Mutating a minibinder against a phage tail assembly chaperone

The target was a phage tail assembly chaperone from Aneurinibacillus, or possibly one domain of it.

Target sequence: MSEQNVKEVKNERETVQFSSLEELLSTDIDTTRDQVTVTLRGGNEITLPIVSVDPDVEAAIRKKCTKYLKDKAQRFPVIDDLKYNCLMIDAATDTTRTTIRWNDKKLADKVGAMIATPIEVIPKVLSLGGIVKAIERISEISGLNQNFDEMVEEVKNS

Starting binder sequence: SEDEEASENEELKRIIAYAMEMMAYLKRKIEELEDSDDDDDDDAEEKIDRYDYIYHFAHQKVFRLLFRLRANQ

Here is the predicted structure of the unmutated complex.
């Protein structure tokens, strides 16, 4: 008797127009392109063209930025957020629309980075506010901004 | 407006505290799954990967909100 309530619930909501296979076949499903205006350390602004970051690339960056320290038989994750943000900005920089390369030697020399890598260069070019603004937009277009409340509910119900 | 920023800052502090509580909870859930002797439990590995992702997401959220909080002061 109690099982009928699971099956009939959706009839009236199905009047909403649903996506079709034809739409998927005609849509660019792999990438989203955008731009973000960010502040340099000196206060000037630039506009950086960005693309969405592939989930496998993000996962690799995330794992690279996480270390686990063993402390008194407990696992203790240490996450380097700035490193994560720099690597994500590098991965999301659309090199088809800009000549900016975060590993460029001339740029590194100009800003005094010891090594020409995104982790050393980006913090010396962009303000912290610029980095935060960039990662927020990159996360949005990459589908990484899932609703945190929904994630919490997922954990609580599992 | 200072009144609007003060109200935003209190909300930011609440969200930060909530995210930190979730991080602590996730850490314990991961430790419970890693202490299992069942080496063949593929569901445990998927759960650990998902919980690690949510932990990192919460960590990033705290980082960004702390920046916002400092900027409003």
């Amino acid at each position: 008797m109690s099982e009928q309530n699971v099956k009939e619930v959706k009839n009236e909501r199905e009047t909403v127009q649903f996506s079709s296979l034809e739409e998927l076949l005609s849509t660019d499903i792999d990438t989203t392109r955008d731009q973000v205006t960010v502040t340099l350390r000196g206060g000037n602004e630039i506009t950086l063209p960005i693309v969405s970051v592939d989930p496998d690339v993000e996962a690799a960056i995330r794992k690279k930025c996480t270390k686990y320290l063993k402390d008194k038989a407990q696992r203790f994750p240490v996450i380097d957020d700035l490193k994560y943000n720099c690597l994500m900005i590098d991965a999301a920089t659309d090199t088809t629309r800009t000549t900016i390369r975060w590993n460029d030697k001339k740029l590194a020399d100009k800003v005094g980075a010891m090594i020409a890598t995104p982790i050393e260069v980006i913090p010396k070019v962009l303000s912290l506010g610029g980095i935060v603004k960039a990662i927020e937009r990159i996360s949005e277009i990459s589908g990484l901004n899932q609703n945190f409340d929904e994630m919490v509910e997922e954990v609580k119900n599992s | 407006s200072e009144d609007e920023e003060a109200s935003e800052n209190e909300e930011l502090k609440r969200i930060i505290a909530y995210a930190m509580e979730m991080m602590a909870y996730l850490k314990r859930k991961i430790e419970e799954l890693e202490d299992s002797d069942d080496d063949d439990d593929d569901d445990a590995e998927e759960k650990i990967d998902r919980y690690d992702y949510i932990y990192h997401f919460a960590h990033q959220k705290v980082f960004r909100l702390l920046f916002r909080l400092r900027a409003n002061q």

Every structure and binding effect described here was computed, and none was measured.

1. The first mutant was Glu34Gln/Lys61Gln, and computed binding went down sharply. Glu34, in the binder's first helix, had formed a salt bridge with target Arg75, which the neutral glutamine only grazed. Lys61, in the second helix, had lain against target Phe148, and its replacement found no lasting partner. Either loss could have mattered, and we kept the starting design.

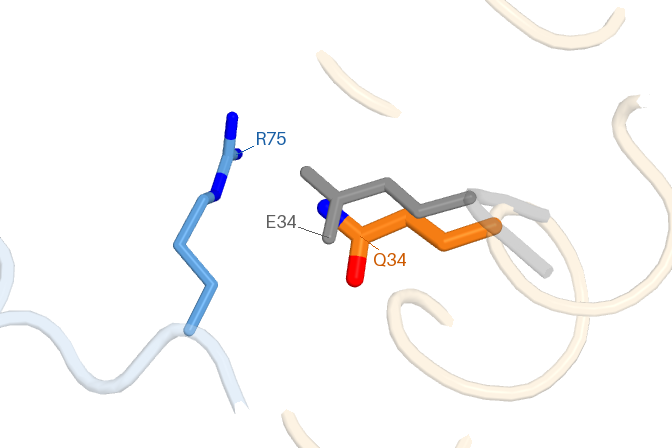
Glu34Gln is shown with target Arg75, with the old side chain in gray, the new one in orange and the target in blue. Dashes in these pictures mark polar contacts in a single prediction; the text counts only contacts that most of the models share.

2. With Asp52Glu, in the second helix, computed binding stayed about level. The aspartate had made a hydrogen bond to target Tyr68 and a salt bridge with target Arg75, whereas the longer glutamate just brushed Tyr68. Those polar links were apparently dispensable, but the mutation offered no gain and was set aside.

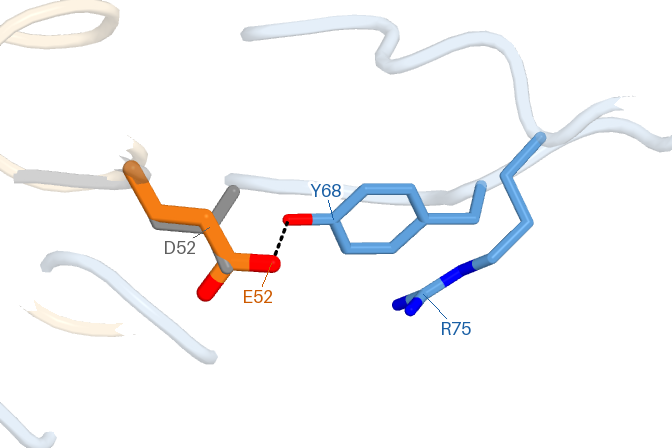
Asp52Glu is shown with target Tyr68 and Arg75.

3. Tyr55Ile sent computed binding far down. The tyrosine, in the second helix, had rested on Pro77 and Ile79 in a target strand, and with isoleucine the binder could not be placed with confidence. A flat ring may cover that surface in a way a shorter, branched side chain cannot. Tyr55 stayed.

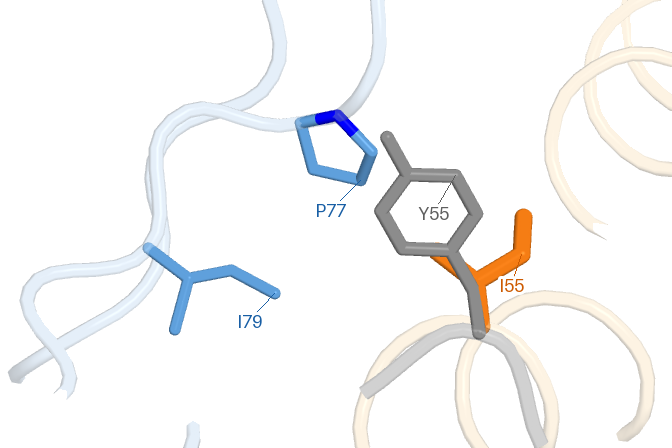
Tyr55Ile is shown with target Pro77 and Ile79.

4. For Ile30Glu/Asp52Lys, computed binding went down. Position 30, in the first helix, went from light contact with target Arg75 to light contact with target Tyr68. Lys52 leaned on Tyr68 but lacked the aspartate's hydrogen bond and salt bridge. A positive charge near Arg75 may have been unwelcome, though the mutations were not separated. The starting design remained the best so far.

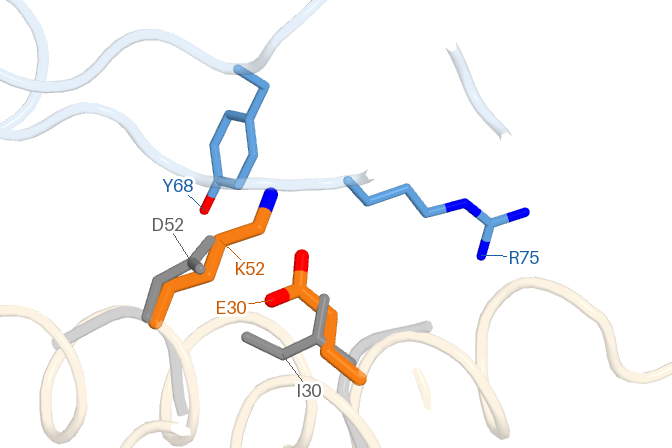
Asp52Lys and Ile30Glu are shown with target Tyr68 and Arg75.

5. Next came His56Phe, and computed binding went up. In the middle of the second helix, both rings sat against target Arg62, Ile79 and Tyr84. Phenylalanine probably suited this largely nonpolar patch better, since it has no ring nitrogens that need hydrogen-bond partners. Next door, binder Phe57 shifted from target Phe148 and Met151 to Arg62. This mutant became the best design so far, and we carried Phe56 forward.

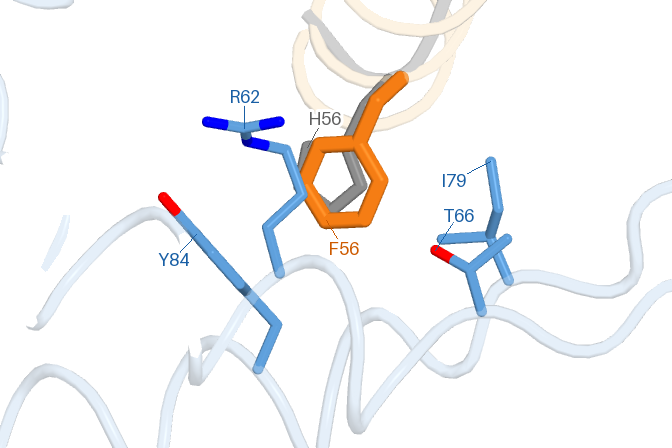
His56Phe is shown with target Arg62, Thr66, Ile79 and Tyr84.

6. Met22Leu/Phe57Lys left computed binding much as it was in the best design so far. In the first helix, leucine held on to target Phe148 and touched Val155 instead of Val152. Lys57 left target Arg62, lay along Met151 and made a hydrogen bond to the backbone of Leu144. These exchanges may have roughly balanced, and neither mutation was kept.

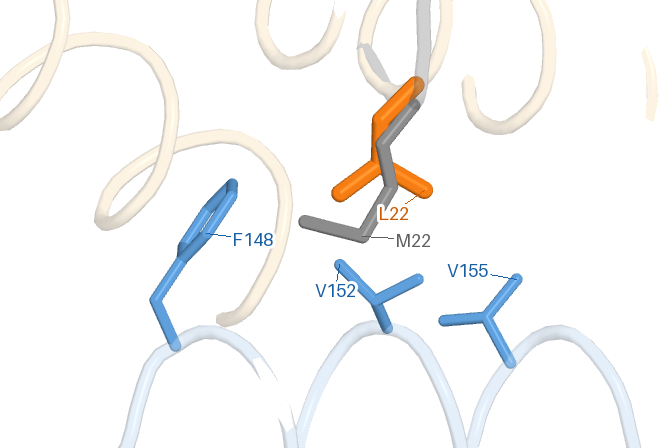
Met22Leu is shown with target Phe148, Val152 and Val155.

7. Under Lys61Tyr/Phe63Lys, both in the second helix, computed binding went down steeply. Tyr61 still met target Phe148. Lys63 stayed against target Asp81, as the phenylalanine had, and added a salt bridge to it, while binder Gln60 lost its hydrogen bond to that aspartate. The lysine may have displaced a useful interaction, but this pair alone could not assign the blame. We discarded it.

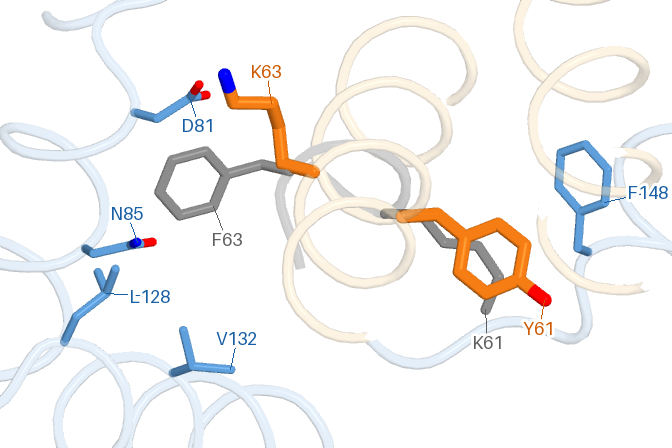
Phe63Lys and Lys61Tyr are shown with target Asp81, Asn85, Leu128, Val132 and Phe148.

8. Phe57Tyr/Phe63Tyr added a hydroxyl to each ring, and computed binding hardly moved. Tyr57 turned from target Arg62 toward Phe148 and Met151 and made a hydrogen bond to the backbone of Gln146. Tyr63 remained on target Asp81. The new hydrogen bond may have done little more than replace one to water, and the best design so far stood.

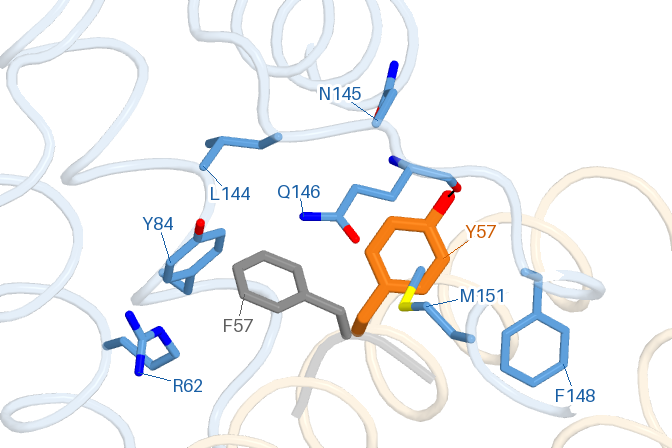
Phe57Tyr is shown with target Arg62, Tyr84, Leu144, Asn145, Gln146, Phe148 and Met151.

9. We then had Asp52Met/Gln60Lys, for which computed binding went down a long way. Met52 traded the aspartate's polar links for nonpolar contact with target Tyr68 and Pro77. Gln60, in the second helix, had lain on target Tyr84 while hydrogen bonding to Asp81 and Asn85; lysine retained Tyr84 and Asn85 but lost Asp81. Binder Arg64 also came away from target Val132 and Ile135. Since position 52 had already tolerated losing its polar links, Gln60Lys was the likelier cause, though unproven. Both mutations were dropped.

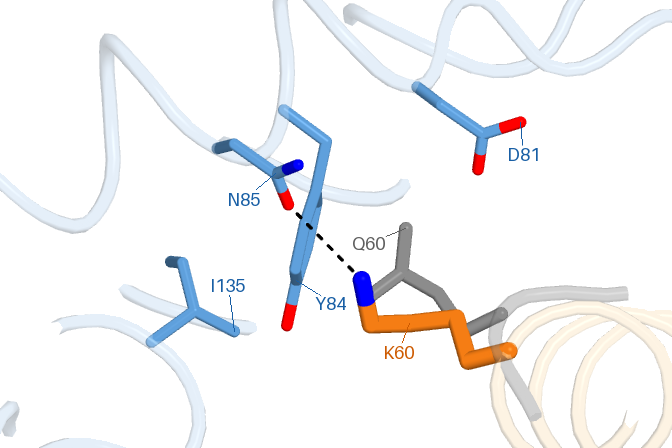
Gln60Lys is shown with target Asp81, Tyr84, Asn85 and Ile135.

10. Gln60Phe/Phe63Tyr took computed binding well down, by a large margin. Phe60 reached target Tyr84 and Ile135, but its ring could not hydrogen bond to Asp81 or Asn85, and binder Arg64 again left target Val132 and Ile135. Tyr63 kept its place on Asp81 and had been tolerated in mutant 8. That suggested the glutamine's amide was worth more than extra nonpolar contact, and the pair went no further.

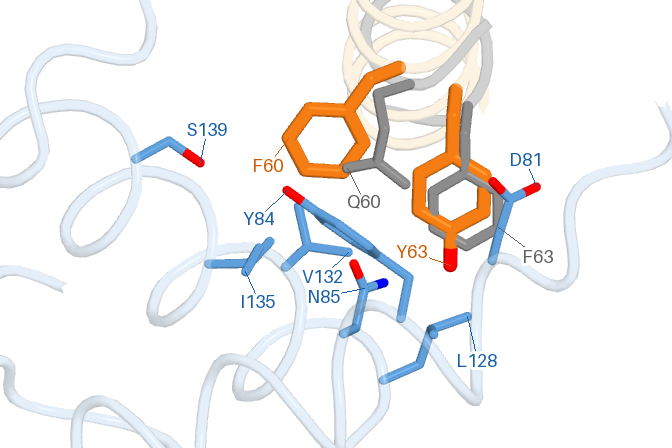
Gln60Phe and Phe63Tyr are shown with target Asp81, Tyr84, Asn85, Leu128, Val132, Ile135 and Ser139.

11. After Phe63Trp, computed binding was essentially unchanged. The bigger ring kept the contact with target Asp81 and spread onto Leu82 and Val132. There seemed to be room for a larger aromatic here, but no reward for filling it, so Phe63 remained.

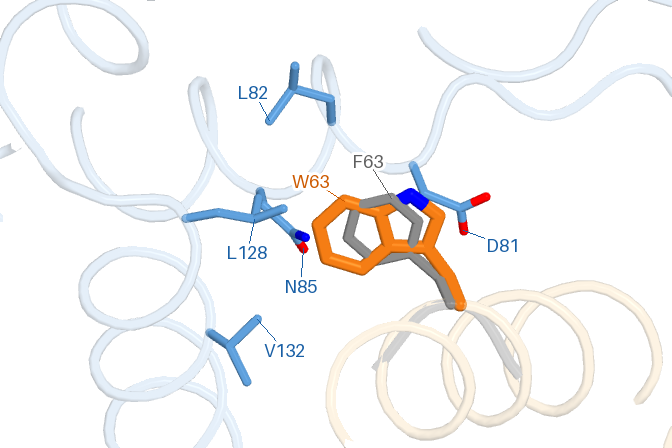
Phe63Trp is shown with target Asp81, Leu82, Asn85, Leu128 and Val132.

12. Lys61Leu made little difference to computed binding. Leucine pressed against target Phe148 as the lysine had, and binder Phe57 moved from target Arg62 back to Phe148 and Met151. We could infer that the lysine contributed through its hydrocarbon stem more than its charge. The best design so far kept Lys61.

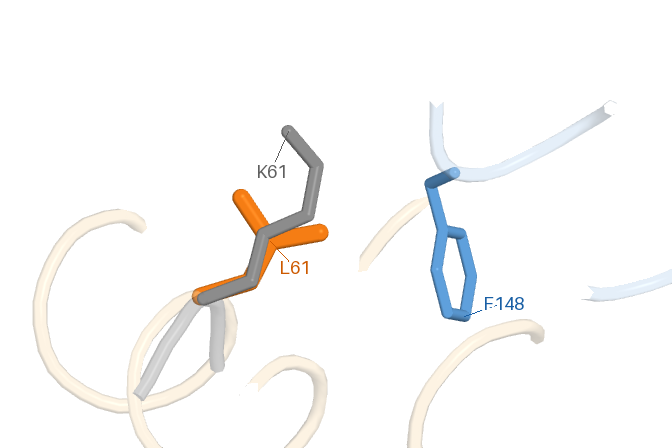
Lys61Leu is shown with target Phe148.

13. With Phe63Lys on its own, computed binding went down heavily. The lysine again added a salt bridge to target Asp81, and binder Gln60 now lost its hydrogen bonds to both Asp81 and Asn85. This mutation was thus enough to account for the drop in mutant 7. Plausibly, the lysine competed with Gln60 while also removing a ring that had sheltered those bonds. It was not retained.

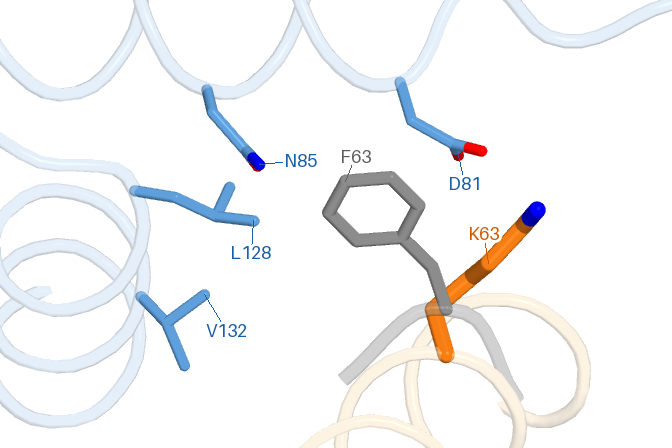
Phe63Lys is shown with target Asp81, Asn85, Leu128 and Val132.

14. Phe63Tyr, also taken singly, held computed binding about steady. Tyrosine sat on target Asp81 just as phenylalanine had, with no changes elsewhere in the contacts. An aromatic ring appeared to be what this position needed, and the result pointed more firmly to Gln60Phe as the problem in mutant 10. We stayed with phenylalanine.

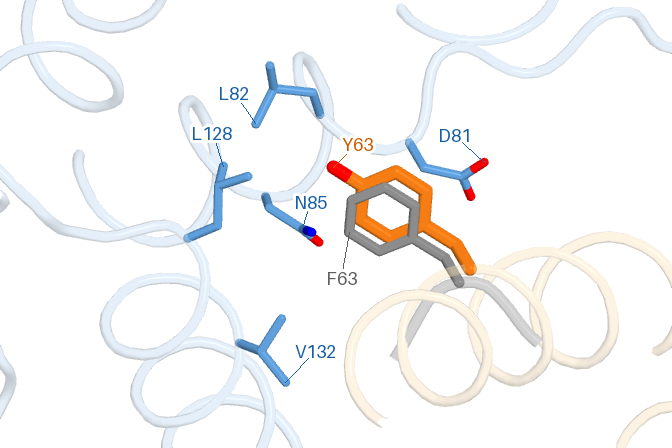
Phe63Tyr is shown with target Asp81, Leu82, Asn85, Leu128 and Val132.

15. For Asp52Tyr, computed binding came out about the same. The tyrosine gave up the aspartate's links to target Tyr68 and Arg75 and settled on Phe76 and Pro77, while binder Ile30 and Tyr55 also gained contact with Phe76. Nonpolar packing could apparently stand in for polar bonds at this strand, without bettering them. Asp52 was kept.

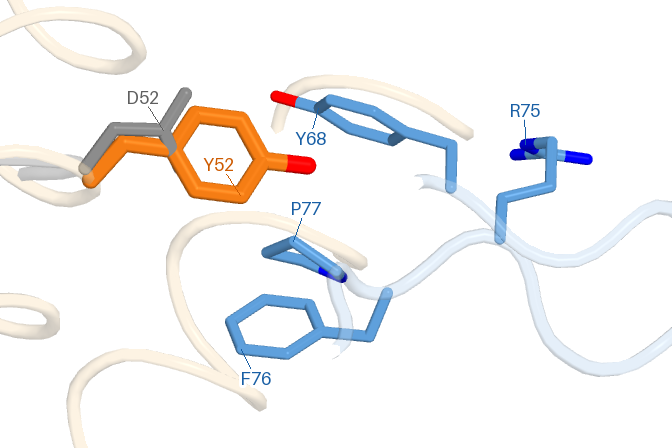
Asp52Tyr is shown with target Tyr68, Arg75, Phe76 and Pro77.

16. Tyr53Ala/Tyr55Phe, in the second helix, produced no real shift in computed binding. Tyr53 had rested on target Arg62, which alanine scarcely reached. Phe55 covered target Pro77 and Ile79 just as the tyrosine had. Set beside the isoleucine in mutant 3, this suggested that position 55 needed its ring but not its hydroxyl, while the ring at 53 looked expendable. Neither mutation was adopted.

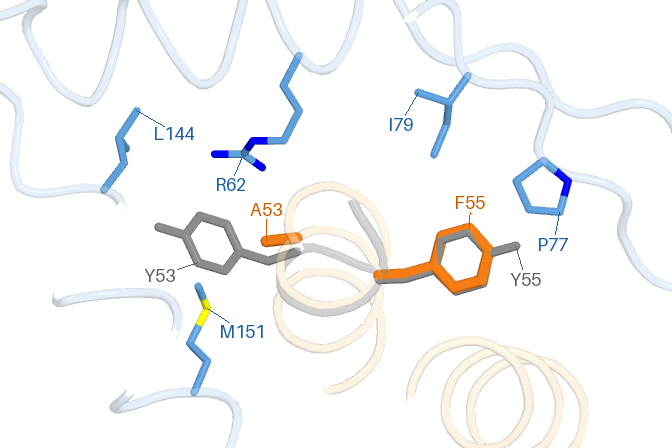
Tyr55Phe and Tyr53Ala are shown with target Arg62, Pro77, Ile79, Leu144 and Met151.

17. With Glu31Met, in the first helix, computed binding went neither up nor down to any real degree. Methionine preserved the contact with target Gln74 but lost the glutamate's hydrogen bond to the backbone of Arg75. That bond probably contributed little, and the best design so far was unchanged.

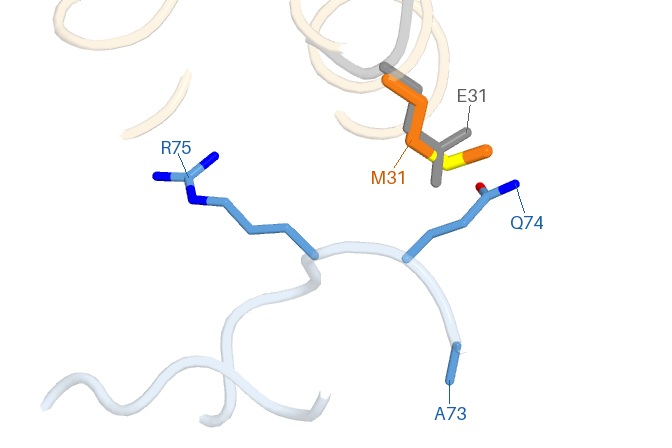
Glu31Met is shown with target Ala73, Gln74 and Arg75.

18. The mutant Glu34Leu/Phe67Ile was next, and computed binding went up. Leu34 replaced the salt bridge to target Arg75 with packing against that residue. Late in the second helix, Ile67 kept the phenylalanine's contacts with target Leu128 and Val132 but no longer touched Gly129, and binder Ile54 gained contact with target Glu154. The aliphatic side chains may have fitted more comfortably, but the contacts did not clearly explain the gain, and neither mutation could be credited alone. The result did suggest that mutant 1 had suffered from more than a lost salt bridge. We kept both mutations.

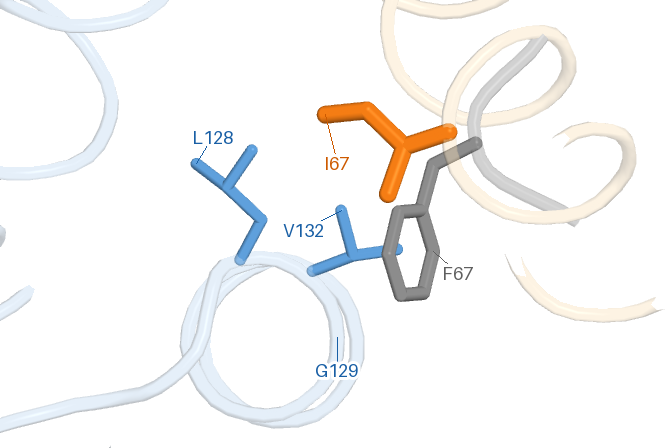
Phe67Ile is shown with target Leu128, Gly129 and Val132.

The best design overall was therefore Glu34Leu/His56Phe/Phe67Ile. Its computed binding was far above that of the starting design, and its interface was predicted with confidence.

Final binder sequence: SEDEEASENEELKRIIAYAMEMMAYLKRKIEELLDSDDDDDDDAEEKIDRYDYIYFFAHQKVFRLLIRLRANQ

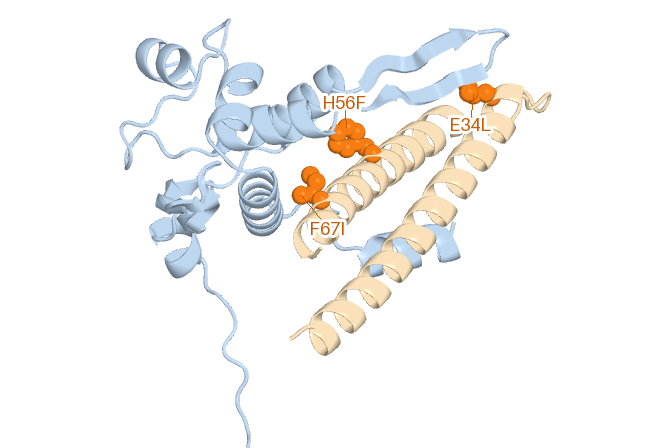
The whole final complex is shown with the target in pale blue, the binder in pale orange, and the side chains of Glu34Leu/His56Phe/Phe67Ile as orange spheres.

So what did this target want? The predictions favored a binder anchored by its second helix, with an aromatic ring at position 55 over target Pro77 and Ile79, and phenylalanine at 56 against target Arg62, Ile79 and Tyr84. They favored glutamine at 60, hydrogen bonded to target Asp81 and Asn85, with an aromatic neighbor at 63, where phenylalanine, tyrosine and tryptophan all served. At 61, lysine or leucine could meet target Phe148. Leucine at 34, on target Arg75, and isoleucine at 67, on target Leu128 and Val132, were favored as a pair.

Other contacts in the final model were never tested by mutation. Binder Tyr18, Tyr25, Leu26 and Ile54 covered the nonpolar target helix bearing Phe148, Met151, Val152 and Val155, while binder Arg50 and Arg68 formed salt bridges with target Glu154 and Glu136, respectively. Binder positions 22, 31, 52, 53 and 57 accepted at least some changes with little predicted effect.

The predictions argued against isoleucine at 55, lysine at 63 and replacing Gln60. Less certainly, they argued against the pairs Glu34Gln/Lys61Gln and Ile30Glu/Asp52Lys. Above all, they favored well-fitted nonpolar side chains around the hydrogen bonds of Gln60, and disfavored a new salt bridge that came at the expense of those bonds.